How does a small helical protein grip a surface where charged, polar and greasy side chains lie side by side? That is the problem posed by MJ0691, a DNA-binding protein from Archaea. The site is helical, with lysines, glutamates and glutamines mixed among alanines, leucines and isoleucines, so a partner must bury hydrocarbon without stranding charges.

Target sequence: MDVEEIKRKKLLELQKKLAEQQQQEEALLEAEMQKRALLRKILTPEARERLERIRLARPEFAEAVEVQLIQLAQLGRLPIPLSDEDFKALLERISALTKRKREIKIVRK

Starting minibinder, 72 residues: SEEELKEVEAMLKKAEATLKKIKKKIKAAAAAGDDDDDNELNILFLKYNYQLTKYKIAKLQFKQNQLKKALQ

Backbone model:
Amino acid sequence: MDVEEIKRKKLLELQKKLAEQQQQEEALLEAEMQKRALLRKILTPEARERLERIRLARPEFAEAVEVQLIQLAQLGRLPIPLSDEDFKALLERISALTKRKREIKIVRK
Amino acid sequence: SEEELKEVEAMLKKAEATLKKIKKKIKAAAAAGDDDDDNELNILFLKYNYQLTKYKIAKLQFKQNQLKKALQ
């Protein structure tokens, strides 16, 4: 196998890898778009603004909240659209469950 | 390892079957022509799950290709 054939095989492999990465990114962007469309239907404008603030400050918590919202909505266990008042109550409940989990692991003084 | 490759290929087969099922449900919901909010919301859920499944498939295909290269 000569040098030009090796270079050609490496270029084709690189092109395939780049295409695979692009495919992953496109699928993720499409999923995010559909998630945003869902949340627009599930939440009132005020609740969406609160979620955006949470996303900026604590992106991992926001992700967990979004997953929970979509799951509860899909099961028919949320009033749709969810008001900001009800969203705040849900956030406090999710936050309390997360805090309790951490306190079980960490002994309180 | 060849065991990891077989696991990834099984997961791909399952994910591709799920994608086909979701696509059929989207087609059925759209064909119903129902314009109510419940049907619209159901279609949005199906489209979201469709895209998540596509993302899972893309990740598994990438892992499959890495494992195949490692076994050469």

The binder lays its second helix along this site. Each candidate adds mutations to the template, the best binder so far, and is compared with it. All structures and outcomes here are computed estimates that only experiments could confirm.

## Candidate 1

Q: What is the expected binding outcome of changing aspartate 38 to glycine?

A: Probably unchanged binding. Neither residue makes a steady contact with the target, so removing the acidic side chain seems to cost the interface nothing. The template stays.

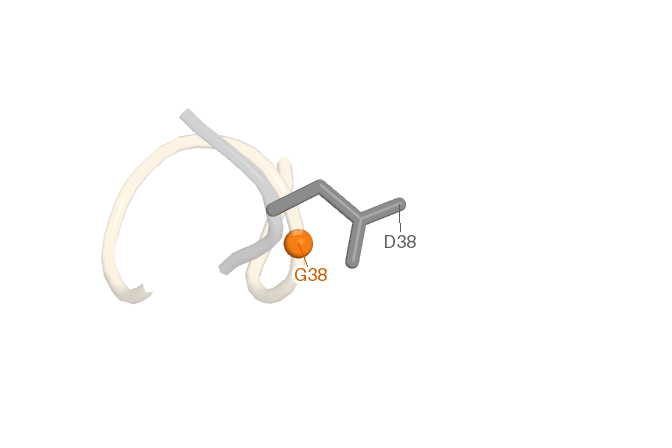
Aspartate 38 to glycine, with no target residue near enough to draw; close-ups show old side chains gray, new ones orange and target residues blue. Here and below, any dashes link polar atoms that lie close in one sampled model; a bond that most other predictions lack is treated as absent in the text.

## Candidate 2

Q: Does changing phenylalanine 45 to methionine, lysine 47 to aspartate and asparagine 65 to valine improve on the template?

A: No, it is a predicted step backward. Met45 keeps Phe45's contacts with target Leu38, Ala73 and Gln74 but misses Ile70. Asp47 still meets target Gln34, while Val65 cannot replace asparagine's hydrogen bond to target Glu20. Binder Leu44 also loses target Leu38. Any of these losses could contribute.

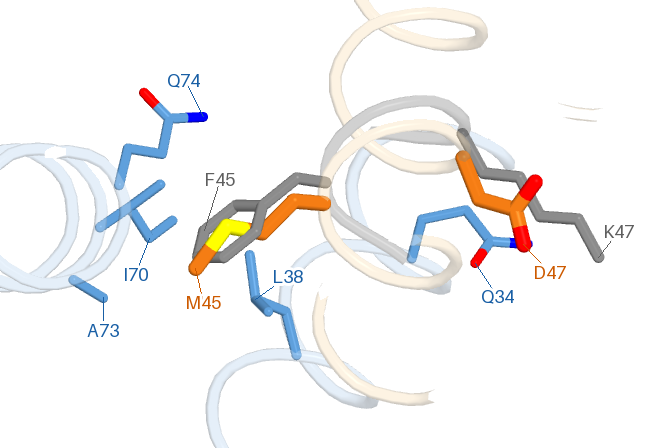
Phenylalanine 45 to methionine and lysine 47 to aspartate, near target Gln34, Leu38 and Ile70.

## Candidate 3

Q: If the binder carries glutamine 51 to methionine, tyrosine 55 to serine and asparagine 65 to tyrosine, does binding get stronger?

A: No, it is predicted to weaken greatly. Met51 remains against target Glu30 and Ala31. Ser55 only grazes target Ala27 and Leu28, where tyrosine lies against both and Gln24. Tyr65 trades the hydrogen bond to target Glu20 for contact with Lys16. No single mutation can be blamed.

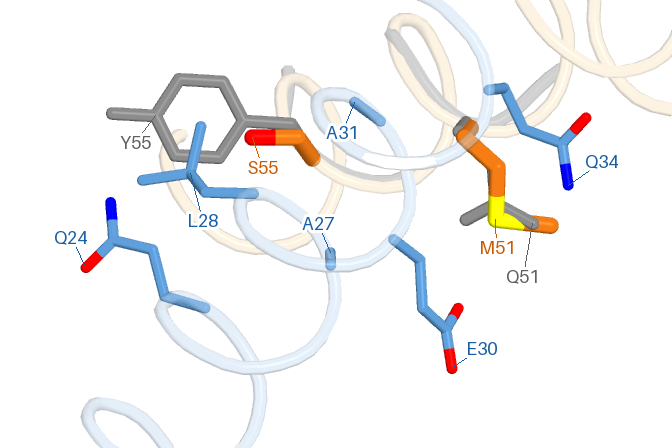
Glutamine 51 to methionine and tyrosine 55 to serine, near target Ala27, Leu28, Glu30 and Ala31.

## Candidate 4

Q: What is the expected effect of changing leucine 44 to isoleucine?

A: Probably diminished binding. Ile44 keeps leucine's contacts with target Leu38 and Lys41 and adds Ala37, so the contacts do not explain the decline. Isoleucine branches close to the backbone and may suit the helix less well.

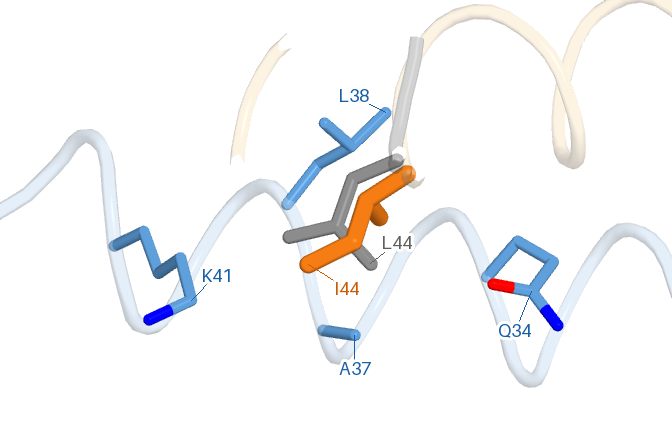
Leucine 44 to isoleucine, beside target Ala37, Leu38 and Lys41.

## Candidate 5

Q: Is the tyrosine 55 to alanine variant an improvement over the template?

A: Yes, a predicted improvement, and it becomes the template. Ala55 retains only target Leu28, giving up Gln24 and Ala27. Elsewhere, binder Leu41 gains target Lys41 and binder Phe62 loses target Glu20. A small, helix-favoring side chain may let the helices settle together more comfortably. Losing the ring alone is therefore unlikely to explain candidate 3.

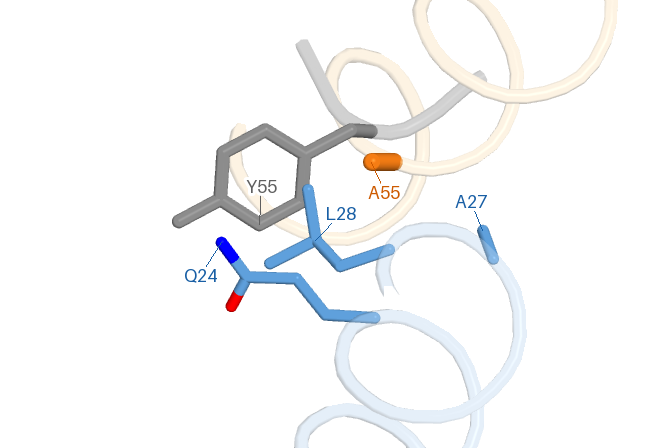
Tyrosine 55 to alanine, facing target Gln24, Ala27 and Leu28.

## Candidate 6

Q: Would glutamate 9 to lysine, glutamine 61 to lysine and asparagine 65 to threonine strengthen binding?

A: Yes, it is predicted to get stronger, and all three mutations enter the template. Position 9, on the first helix, has no steady target contact either way. Lys61 rests against target Glu20, which glutamine only brushes, and its positive charge may suit that acidic neighbor. Thr65 preserves the hydrogen bond to Glu20 while exchanging asparagine's contacts with target Lys16 for Lys17. Their separate contributions are unknown.

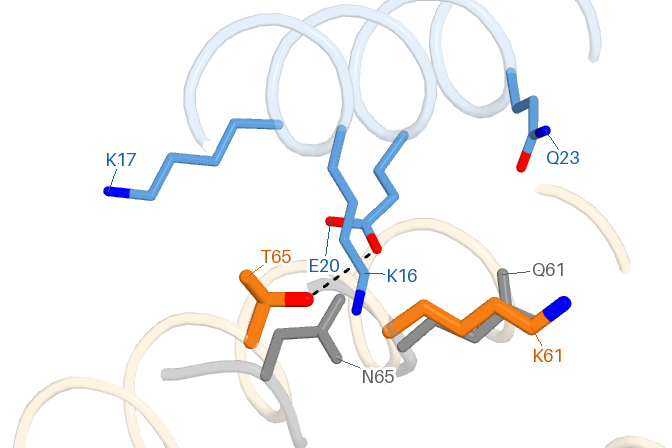
Asparagine 65 to threonine and glutamine 61 to lysine, near target Lys16, Lys17 and Glu20.

## Candidate 7

Q: What outcome is expected from leucine 44 to glutamine, asparagine 49 to glutamine and lysine 69 to tryptophan?

A: Probably unchanged binding, so the template stays. Gln44 keeps target Ala37 and Leu38, loses Lys41 and hydrogen-bonds to Gln34. Position 49 still only skims target Gln74. Trp69 spreads beyond target Glu13 to Lys9 and Lys10. Gains and losses may cancel.

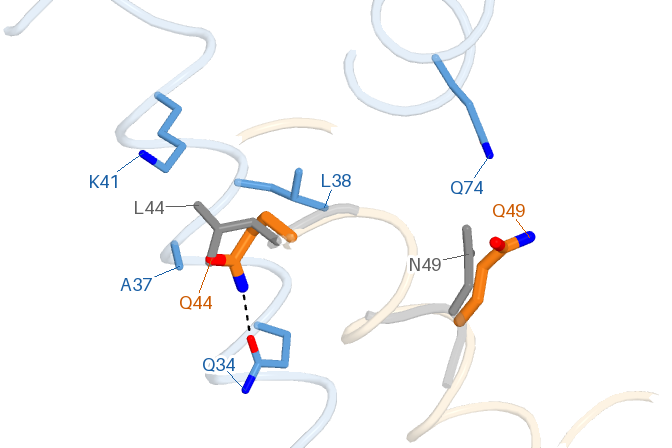
Leucine 44 to glutamine and asparagine 49 to glutamine, near target Gln34, Leu38 and Gln74.

## Candidate 8

Q: Do phenylalanine 45 to leucine, tyrosine 48 to isoleucine and threonine 65 to aspartate make a better binder?

A: No, they are a large predicted step backward, and the binder cannot be placed reliably. In the template, the two rings share target Leu38 and Ile70, with Tyr48 also reaching Ala31, Gln34 and Lys35. Smaller side chains may underfill this patch, and Asp65 might repel target Glu20, but the new contacts are unknown.

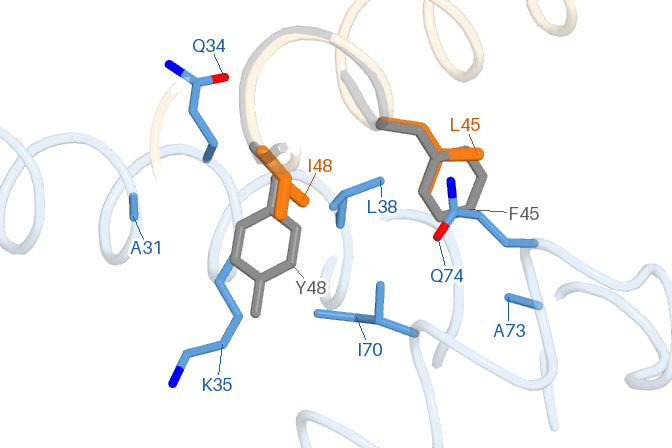
Tyrosine 48 to isoleucine and phenylalanine 45 to leucine, overlaid on the template's pose near target Leu38 and Ile70.

## Candidate 9

Q: With lysine 47 to glutamate, tyrosine 48 to phenylalanine and glutamine 51 to methionine, does binding get stronger?

A: No, it is predicted to weaken sharply, with no dependable binding arrangement. The original residues cover the target from Glu30 and Ala31 through Gln34 to Leu38. The mutations reverse a charge and remove a hydroxyl and an amide. Met51 also appears in candidate 3, which makes it a suspect, though it is never tested alone.

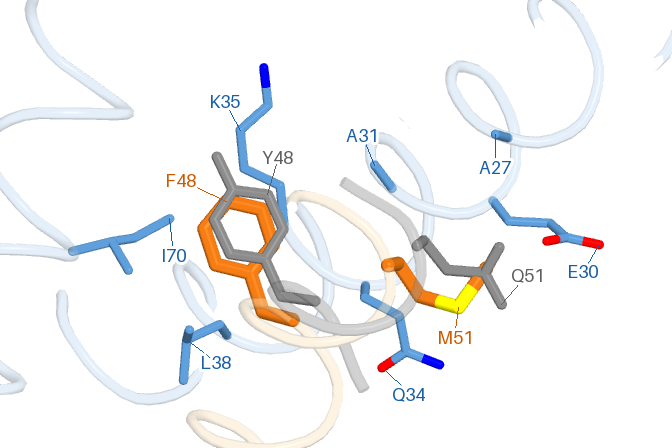
Tyrosine 48 to phenylalanine and glutamine 51 to methionine, with target Glu30, Ala31, Gln34 and Leu38.

## Candidate 10

Q: What is the expected binding outcome of leucine 41 to tryptophan?

A: Probably diminished binding. Leucine touches only target Lys41, while tryptophan adds Leu38, Ile42 and Ile80. However, binder Leu44 loses target Ala37, and distant Thr65 loses its hydrogen bond to target Glu20. The bulky double ring may reach this hydrophobic patch at the cost of shifting the helix.

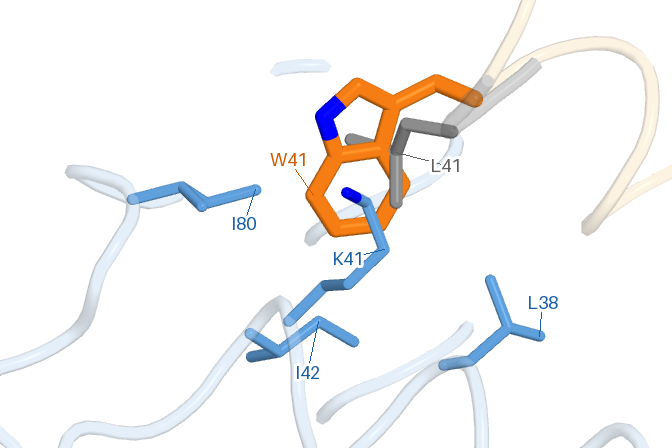
Leucine 41 to tryptophan, among target Leu38, Lys41, Ile42 and Ile80.

## Candidate 11

Q: Is a variant with leucine 44 to isoleucine, phenylalanine 45 to tyrosine and lysine 69 to isoleucine an improvement?

A: No, it is predicted to be on par and is not kept. Ile44 and Ile69 meet the same target residues as their predecessors. Tyr45 holds target Leu38, Ile70 and Gln74 but loses Ala73, while binder Leu41 gains target Leu38. The earlier cost of Ile44 is either offset or absent in this setting.

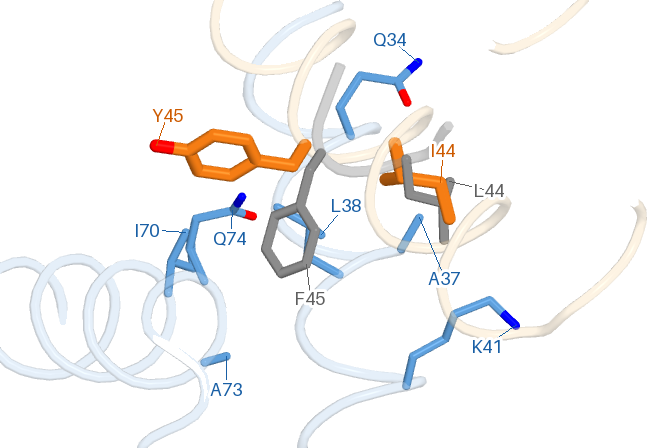
Leucine 44 to isoleucine and phenylalanine 45 to tyrosine, near target Leu38, Ile70 and Gln74.

## Candidate 12

Q: If the binder carries leucine 41 to phenylalanine, phenylalanine 45 to tyrosine and glutamine 51 to tyrosine, does binding strengthen?

A: Yes, stronger binding is predicted, and this becomes the template. Phe41 extends beyond target Lys41 to Leu38, Ile42 and Ala73, while Tyr45 gives up Leu38 and Ala73 but retains Ile70 and Gln74. Tyr51 keeps target Glu30 and Ala31 and picks up Gln34, which binder Tyr48 releases. Binder Lys54 gains target Ala27. The rings seem to divide the surface well, though none can be credited alone.

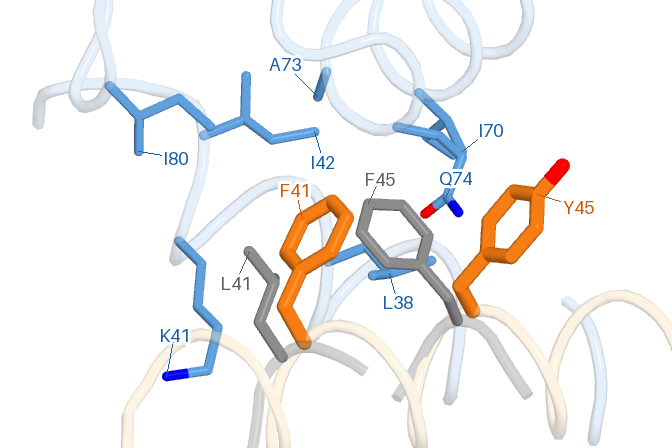
Leucine 41 to phenylalanine and phenylalanine 45 to tyrosine, against target Leu38, Ile42, Ile70 and Ala73.

## Candidate 13

Q: What is expected from changing lysine 61 to leucine?

A: Probably unchanged binding, so Lys61 stays. Leucine also lies against target Glu20, although binder Lys69 loses its salt bridge to target Glu13. Neither that bridge nor the charge at position 61 appears essential.

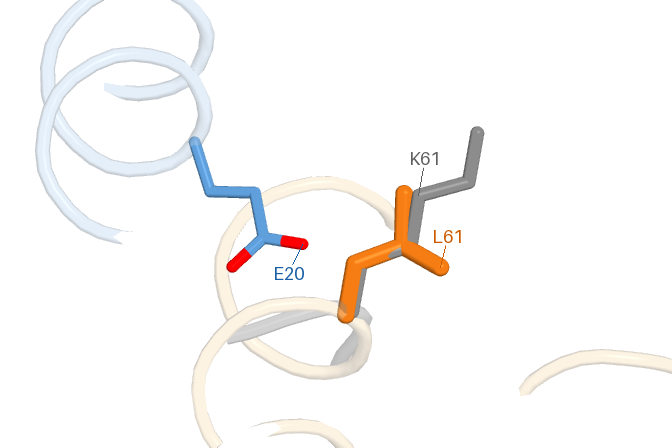
Lysine 61 to leucine, beside target Glu20.

## Candidate 14

Q: Do leucine 44 to glutamate, alanine 58 to arginine and phenylalanine 62 to leucine improve on the template?

A: No, they are a large predicted step backward. Glu44 forms a salt bridge with target Lys41 but loses Ala37, Arg58 adds a hydrogen bond to target Gln23, and Leu62 loses target Lys17. Binder Tyr48 trades target Ala31 for Gln34, while binder Lys61 and Thr65 lose their packing against target Glu20 and Lys17, respectively. Arginine may crowd a tight spot, and the new polar links apparently cannot compensate.

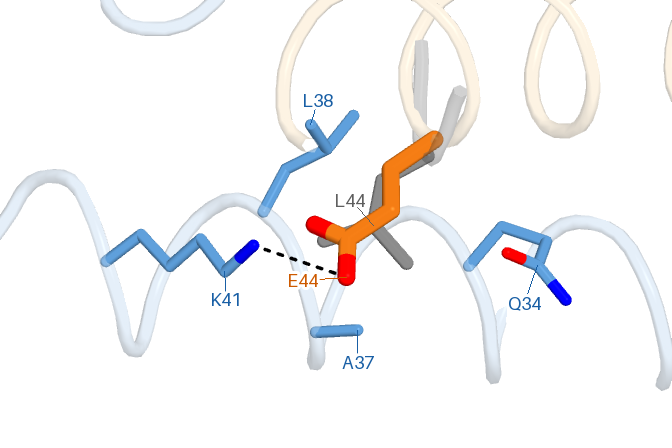
Leucine 44 to glutamate, near target Ala37, Leu38 and Lys41.

## Candidate 15

Q: Would lysine 47 to arginine make binding stronger?

A: No, predicted binding stays about the same, and lysine remains. Both side chains are long and positive and rest on target Gln34, so they seem interchangeable.

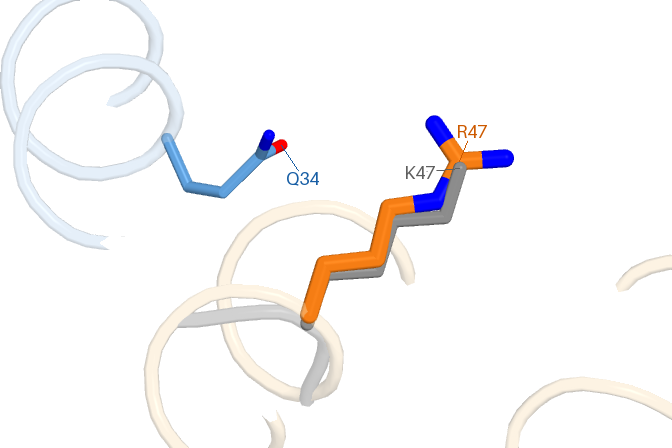
Lysine 47 to arginine, beside target Gln34.

## Candidate 16

Q: What is the expected outcome of tyrosine 45 to tryptophan, phenylalanine 62 to tyrosine and lysine 69 to isoleucine?

A: Probably unchanged binding. Trp45 keeps target Gln74 but loses Ile70. Tyr62 keeps target Lys17, loses Gln21 and swaps packing on Glu20 for a backbone hydrogen bond. Ile69 still touches target Glu13, shedding both a salt bridge and possible repulsion from target Lys17. These trades may balance, and the template stays.

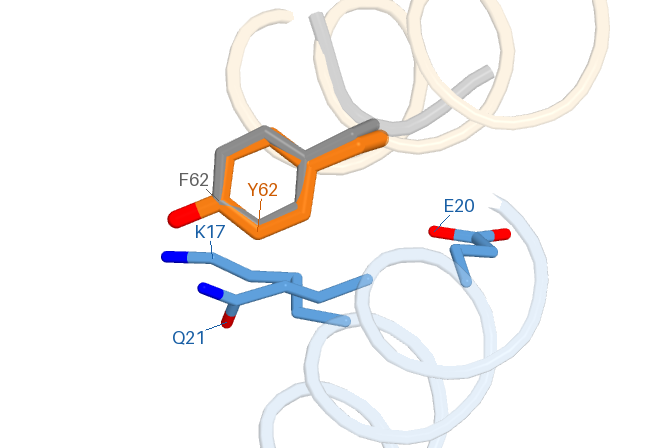
Phenylalanine 62 to tyrosine, near target Lys17, Glu20 and Gln21.

## What the target wants

The best design is candidate 12, which also carries the mutations from candidates 5 and 6. It is predicted to bind far better than the starting binder, with a confidently modelled interface.

Final sequence: SEEELKEVKAMLKKAEATLKKIKKKIKAAAAAGDDDDDNEFNILYLKYNYYLTKAKIAKLKFKQTQLKKALQ

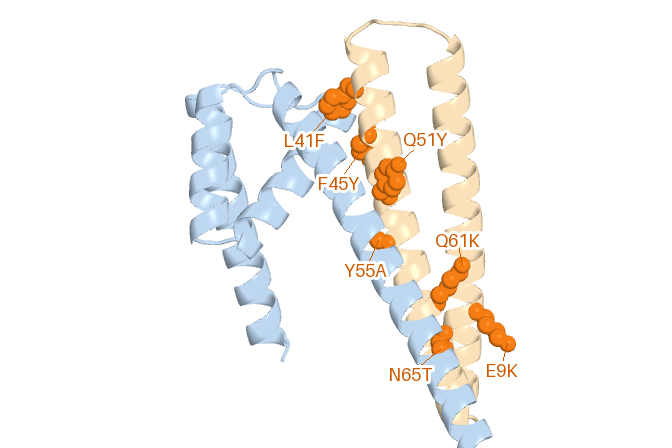
The final complex, with the target pale blue, the binder pale orange and side chains that differ from the start as orange spheres.

The predictions favor binder rings Phe41, Tyr45 and Tyr48, together with Leu44, over the hydrophobic patch around target Leu38, Ile42, Ile70 and Ala73. Beside them, binder Glu40 pairs with target Lys41, and Tyr51 covers target Glu30, Ala31 and Gln34.

Midway along the helix, they favor small side chains: Ala55 against target Ala27 and Leu28, and Ala58 against target Gln23 and Gln24. Farther on, the preferred design has an aromatic ring at 62 over target Lys17 and a small hydrogen-bonding residue at 65 for target Glu20. Positions 61 and 69 appear tolerant, and 47 accepts lysine or arginine.

The predictions disfavor tryptophan at 41 and isoleucine at 44 as single mutations. Replacing Tyr48, removing the ring at 45 or 62, and introducing Met51 or Arg58 also look risky, although that evidence comes only from combined mutations. Overall, side chains sized to their patch fare better than extra bulk or added polar links that disturb neighboring contacts.